# Fitting a nanobody to the Lar protein

How do you cover a surface where acidic side chains sit near an arginine, a greasy loop and exposed backbone? Each polar group that gets buried needs a partner to replace its water, while the nonpolar parts need a close fit. That was the problem for this nanobody against restriction alleviation protein Lar from Lachnospiraceae.

Target sequence: MRKEWIDIIPQIANDFDSIHQIKCPNCGKNEMEYIYIGDKKTKIGYLQIWCNECLKGIYVSRAVAPQNARFVTYDDDLKNIVPKYEFIEG

Starting nanobody: QVQLVETGGGLVQAGGSLRLSCVASGGSFSLFRVGWFRQAPGKERDFVAGIYWIGGDTYYQDSVKGRFTISRDNAKNTVYLQMNSLKPEDTAVYYCKAILFPEENPGVIIRVWGRGTLVTVSS

The predicted pose of the binder on its target:
């Protein structure tokens, strides 16, 4: 259910470390992770949110990385930052 | 096979300090994140503190902020938990958990738990 995953974003907006306190909408484990990926100058790109337990997640296109969020650029090697996960549909 | 081994647990009086160590070894891998969790008898395993390997960012459960410090030694694949101002409610088995990428399977993440180390805080 994509809506429950999207609703994580406002819950962590004031304290991104709080994502580790959030239960996965799919499996209920406290295994949530996020990263902003984007352009070095504009910070515009993607937000990815996933669960390290069940390896399900979503991405949000056209996201602007906040100053205090974990952020990597399009030039970075994502293999050791973002795992392969299954997108949540609907 | 990647293994995690915790050390440093024991019995300590309230107000005391302990330092836990967690060593990751076996195979070739890139660490992503390492954290400490604890489980008191009859309770669920609770998050305590974590550290991202790249960048070194740390984060803590509210109840331990200011008392516990997580740190790492990149060269030794080791994570430490310095526990100060210990309270009886900190009594638990402390587990180390690593999230890592095995070198032989790029983009695939695995999670590894240690066997735990008992911390007992007496009043």

Nobody measured binding; all structures and outcomes here were computed. Numbering runs sequentially along each chain, with no antibody scheme. Every swap was made in the binder, on the best design so far, which I call the template.

## 1. Arg111 to Pro

In CDR3, Arg111 formed a salt bridge with target Glu53 and a hydrogen bond to the backbone of target Asn52. Proline was predicted to impair binding severely, and no reliable pose emerged. It cannot donate that hydrogen bond and may also have distorted the loop.

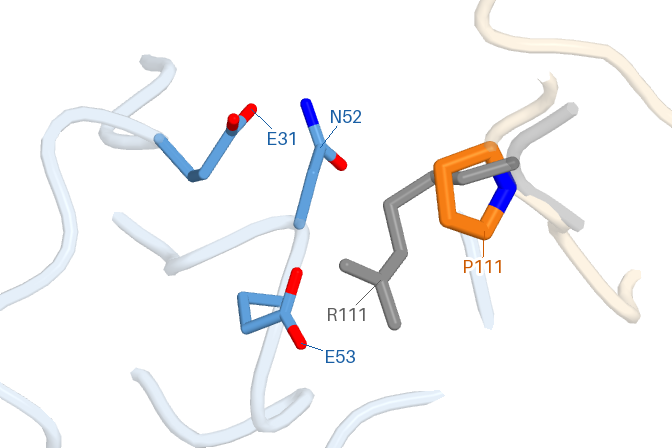
Arg111 to Pro near target Glu31, Asn52 and Glu53, with the old side chain gray, the new one orange and target residues blue. Only one of the repeated predictions is pictured each time, with dashes for its possible hydrogen bonds; the discussion ignores those that don't recur across predictions.

## 2. Phe32 to Met

Phe32 in CDR1 rested against target Glu33 and Ile81. Predicted binding with methionine was stronger, and this became the template. Met32 only grazed the target, but binder Ile54 reached target Asn80 and the backbone of binder Pro106 bonded to target Lys84. A flexible side chain may have let the other loops settle.

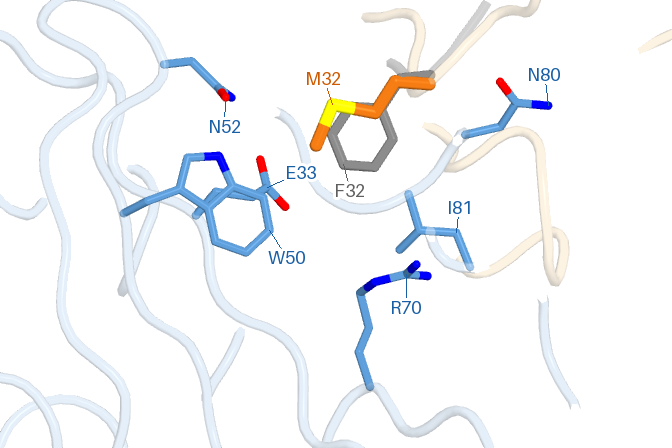
Phe32 to Met among target Glu33, Trp50, Asn52 and Ile81.

## 3. Tyr52 to Asn and Phe101 to Ile

Tyr52 in CDR2 hydrogen-bonded to target Glu33 and leaned on target Arg70, while Phe101 in CDR3 covered the target loop from Asn80 to Pro83. The pair yielded a binder expected to grip far less firmly. It could not be placed convincingly, and losing either ring could have been responsible.

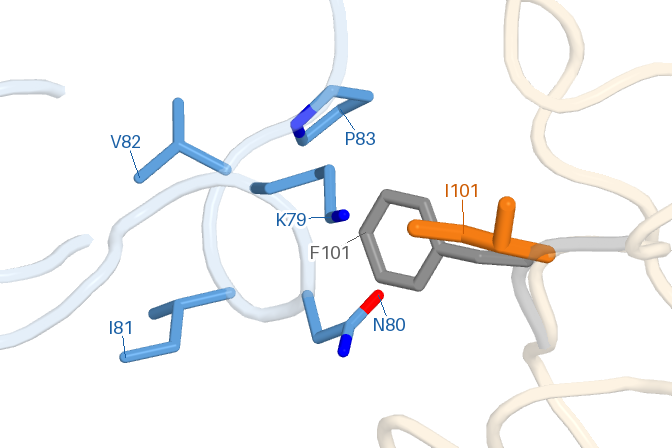
Phe101 to Ile, laid onto the earlier pose, beside target Lys79 through Pro83.

## 4. Gly107 to Tyr

Gly107 in CDR3 shared a backbone-to-backbone hydrogen bond with target Lys84. With tyrosine, modelled binding strength stayed about level, so the template was kept. The bond survived and the ring met target Lys79, but that extra contact brought no clear net benefit.

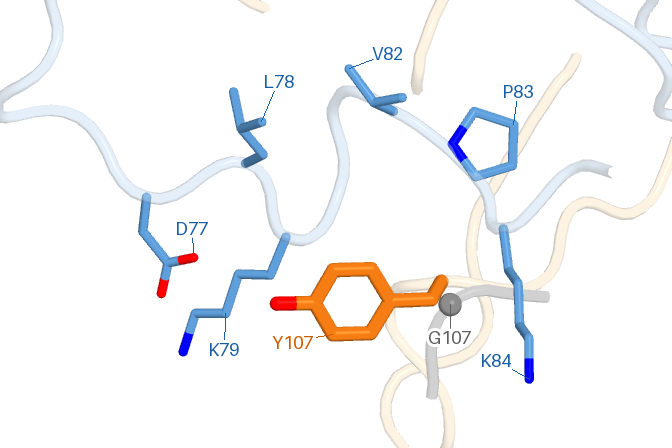
Gly107 to Tyr near target Lys79, Pro83 and Lys84.

## 5. Arg33 to Lys and Asp57 to Glu

Arg33 in CDR1 formed a salt bridge with target Glu33, as did Asp57 in CDR2 with target Arg70. The prediction was that these swaps strengthened binding, and both were carried forward. Both bridges remained, and Glu57 also lay against Arg70. The same charges at different reaches perhaps fitted better, though neither swap can be credited alone.

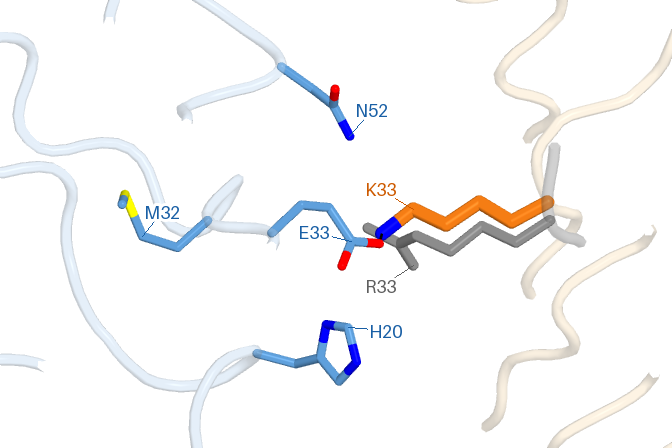
Arg33 to Lys near target His20, Glu33 and Asn52.

## 6. Ile109 to Leu

Ile109 in CDR3 touched target Asn52, Leu55 and Pro83. Leucine caused a large reduction in computed affinity. It kept Asn52 and Pro83 but lost Leu55, suggesting that this patch cared about where the side chain branched as well as how greasy it was.

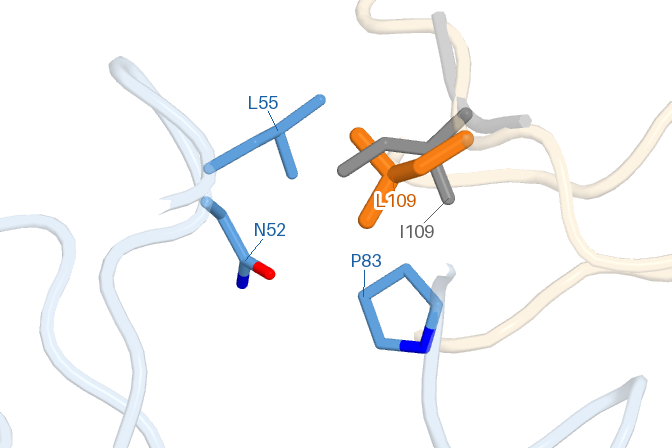
Ile109 to Leu beside target Asn52, Leu55 and Pro83.

## 7. Phe101 to Trp

Phe101 sat on target Asn80, Val82 and Pro83. Tryptophan probably impaired binding badly, going by the prediction. It touched target Asn80 and Ile81 instead, and binder Ser30 lost its hydrogen bond to Asn80. The larger ring apparently could not take the same seat.

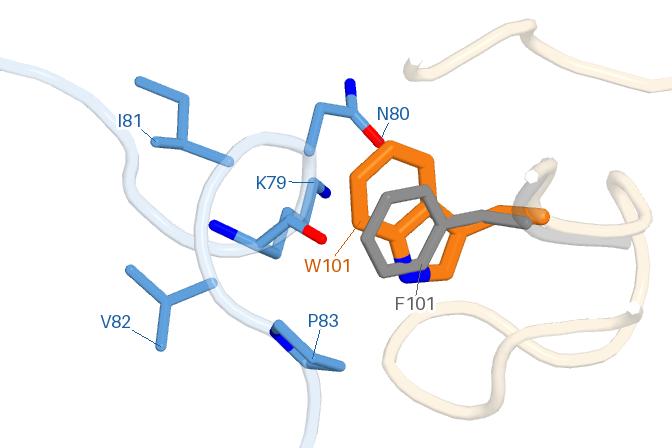
Phe101 to Trp along target Lys79 through Pro83.

## 8. Ile54 to Val and Tyr59 to Phe

In CDR2, Ile54 contacted target Asn80 and Ile81, and Tyr59 contacted target Asp17 and His20. Against the template, predicted binding was roughly equivalent, and neither swap was kept. Val54 held Ile81 and made a backbone hydrogen bond to target Arg70. Phe59 retained both partners, so the hydroxyl looked dispensable.

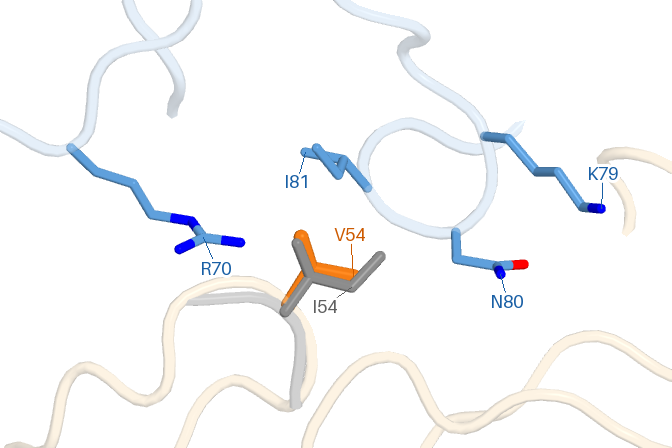
Ile54 to Val near target Arg70, Asn80 and Ile81.

## 9. Tyr52 to Arg

Here Tyr52 hydrogen-bonded to target His20 and Glu33 and lay against target Arg70. Arginine gave a binder modelled to hold on much less firmly. It formed a salt bridge with Glu33 but put positive charge beside Arg70, which lost its bridge to binder Glu57. The new pairing probably cost more than it returned.

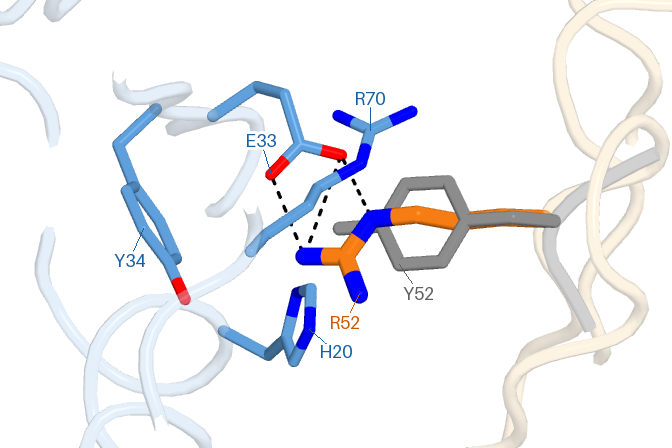
Tyr52 to Arg among target His20, Glu33 and Arg70.

## 10. Met32 to Phe

In this template, Met32 touched target Asn52 and Pro83. With phenylalanine restored, computed binding strength shrank. The ring met target Glu33 and Trp50, while binder Tyr52 lost its hydrogen bond to target His20. As in design 2, the rigid ring seemed to suit the surrounding contacts less well.

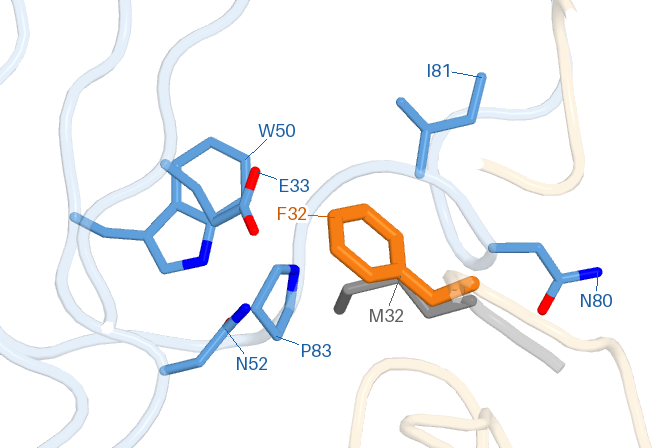
Met32 to Phe near target Glu33, Trp50, Asn52 and Pro83.

## 11. Gly107 to Leu

Gly107 still held target Lys84 through its backbone. Leucine was expected to weaken binding greatly. That bond persisted, but binder Pro106 lost its own bond to Lys84, and binder Ile54 left target Asn80 and Ile81. Tyrosine had been tolerated despite similar losses, so the contacts did not really explain this result.

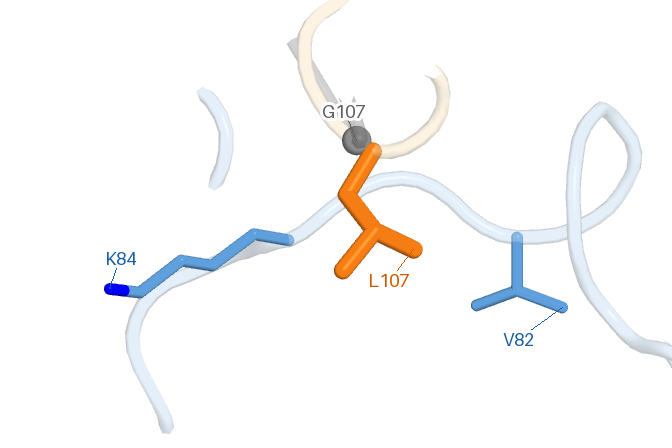
Gly107 to Leu beside target Val82 and Lys84.

## 12. Tyr52 to Asp and Arg111 to His

Tyr52 engaged target His20, Glu33 and Arg70, while Arg111 held target Asn52 and Glu53. Together the swaps sharply reduced predicted affinity. Binder Asp52 only brushed Arg70, which lost its bridge to binder Glu57, and His111 kept Asn52 but not Glu53. A short acid near Glu33 was a plausible culprit, but this design alone could not separate the swaps.

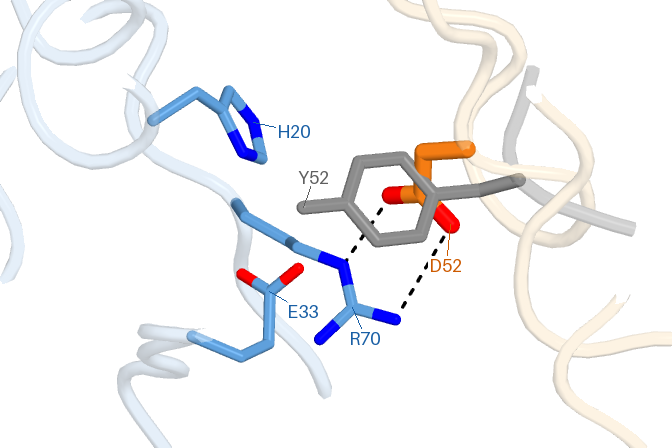
Tyr52 to Asp near target His20, Glu33 and Arg70.

## 13. Phe101 to Val

Phe101 spanned target Asn80, Val82 and Pro83. Valine was predicted to do serious harm to binding. It made only glancing contact with target Lys79 and Asn80, and binder Ser30 let go of Asn80. Valine was probably too short to cover the loop.

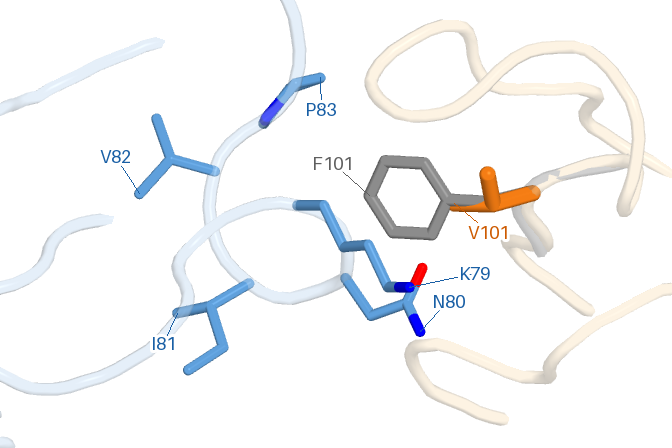
Phe101 to Val beside target Lys79 through Pro83.

## 14. Lys33 to Arg and Lys97 to Asn

Lys33 paired with target Glu33, and Lys97 in CDR3 with target Glu31. Relative to the template, modelled binding was far weaker. Arg33 switched to Glu31, while Asn97 found no lasting partner. One positive charge was left for two acids, a likely cost, although neither swap was tested alone.

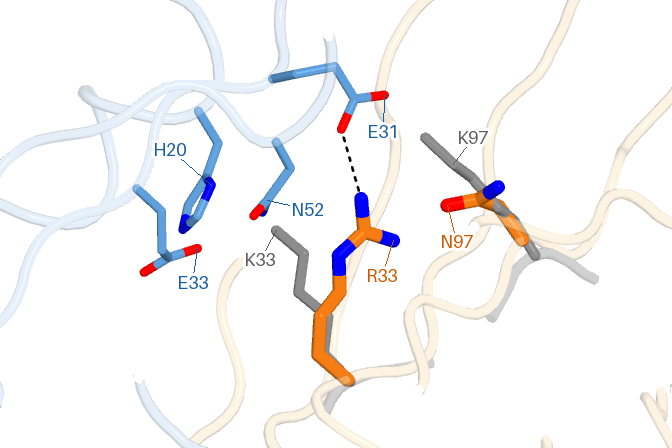
Lys33 to Arg and Lys97 to Asn near target His20, Glu31, Glu33 and Asn52.

## 15. Phe101 to Thr

The Phe101 ring lay across target Asn80, Val82 and Pro83. Threonine yielded a binder with a much looser predicted grip. It scarcely reached Asn80, and new contacts from binder Met32 to target Asn80 and Ile81 evidently did not compensate. A small polar side chain presumably offered this greasy patch too little.

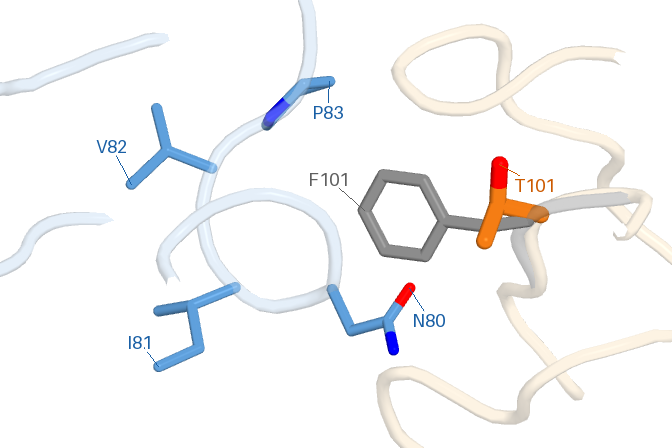
Phe101 to Thr beside target Asn80 through Pro83.

## 16. Arg111 to His

Arg111 bridged to target Glu53 and bonded to the backbone of target Asn52. With histidine alone, computed binding strength grew, making this the template. His111 kept the hydrogen bond and nestled against Asn52, so a compact fit may have outweighed the lost salt bridge. This also pointed to Asp52 as the trouble in design 12.

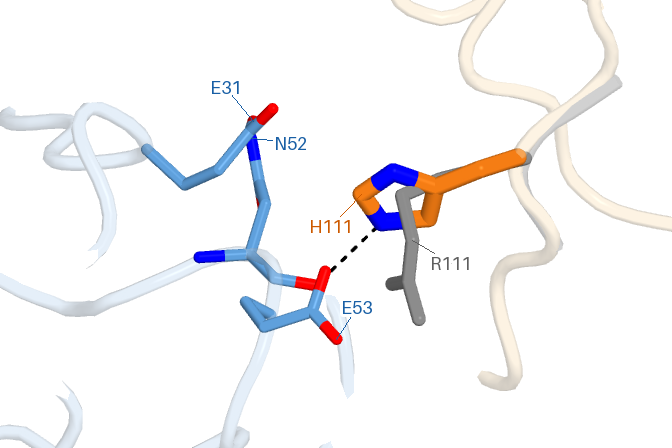
Arg111 to His near target Glu31, Asn52 and Glu53.

## 17. Tyr52 to Leu and Gly107 to Tyr

Tyr52 contacted target His20, Glu33 and Arg70, and Gly107 bonded to target Lys84. The model indicated that the pair weakened binding drastically. The binder shifted, with Leu52 meeting target Tyr74 and Tyr107 skimming target Arg2. Since Tyr107 was tolerated on an earlier template, I suspected the leucine, whose side chain cannot hydrogen-bond.

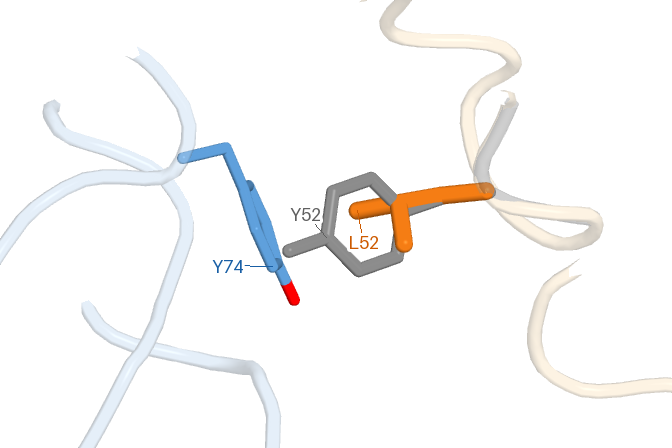
Tyr52 to Leu near target Tyr74, with the old binder laid onto the new pose.

## 18. Tyr52 to Lys

Tyr52 linked target His20 and Glu33 while resting on target Arg70. Lysine was a strongly affinity-reducing change in the prediction. There was no trustworthy pose to inspect, but losing the ring and bringing positive charge toward Arg70 were both plausible causes.

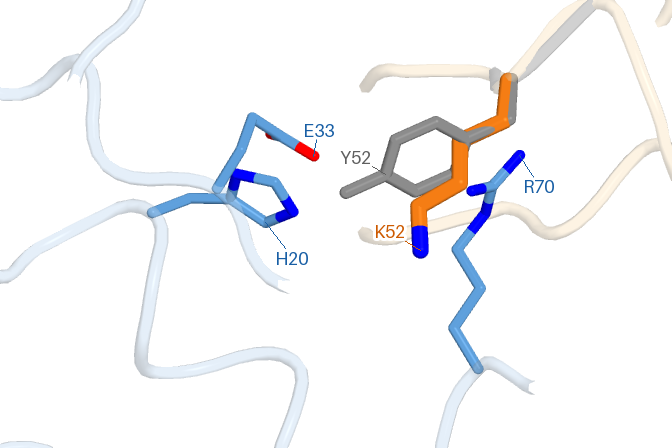
Tyr52 to Lys, laid onto the earlier pose, near target His20, Glu33 and Arg70.

## 19. Phe101 to Met and Gly107 to Thr

Phe101 covered target Asn80, Val82 and Pro83, and Gly107 paired with the backbone of target Lys84. These swaps were predicted to impair binding heavily. Met101 retained only Asn80, and Thr107 had no stable contact. Either swap could have loosened CDR3 from this loop.

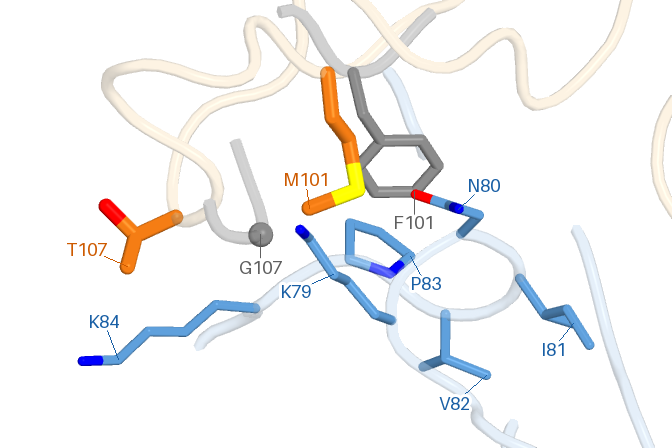
Phe101 to Met and Gly107 to Thr along target Lys79 through Lys84.

## The resulting binder and what Lar wants

Design 16 was the best overall, carrying Phe32 to Met, Arg33 to Lys, Asp57 to Glu and Arg111 to His. It was predicted to bind far better than the start, with a confidently modelled interface.

Final sequence: QVQLVETGGGLVQAGGSLRLSCVASGGSFSLMKVGWFRQAPGKERDFVAGIYWIGGETYYQDSVKGRFTISRDNAKNTVYLQMNSLKPEDTAVYYCKAILFPEENPGVIIHVWGRGTLVTVSS

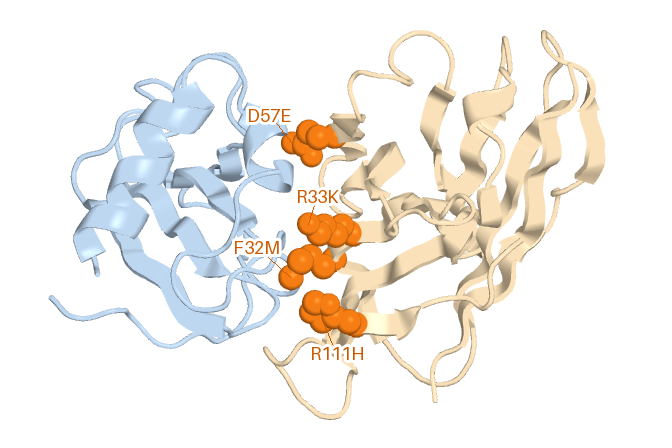
The final complex, with the target pale blue, the binder pale orange and side chains that differ from the start as orange spheres.

The predictions favored two aromatic anchors on the binder. Tyr52 offered target His20, Glu33 and Arg70 an uncharged ring that could also hydrogen-bond, and Phe101 matched the target loop around Val82 and Pro83. Binder Ile109 added a shape-sensitive contact with target Leu55, while Gly107 paired with the backbone of target Lys84.

Around those anchors, they favored matched charges: binder Lys33, Lys97 and Glu57 opposite target Glu33, Glu31 and Arg70, respectively. They also preferred flexible methionine at binder position 32 and histidine, a compact hydrogen bond donor, at 111. Binder positions 54 and 59 tolerated modest trimming.

The binder changes they argued against were charged or aliphatic residues at 52, larger or smaller substitutes for Phe101, leucine at 107 or 109, proline at 111, and leaving target Glu31 and Glu33 with only one positive partner between them.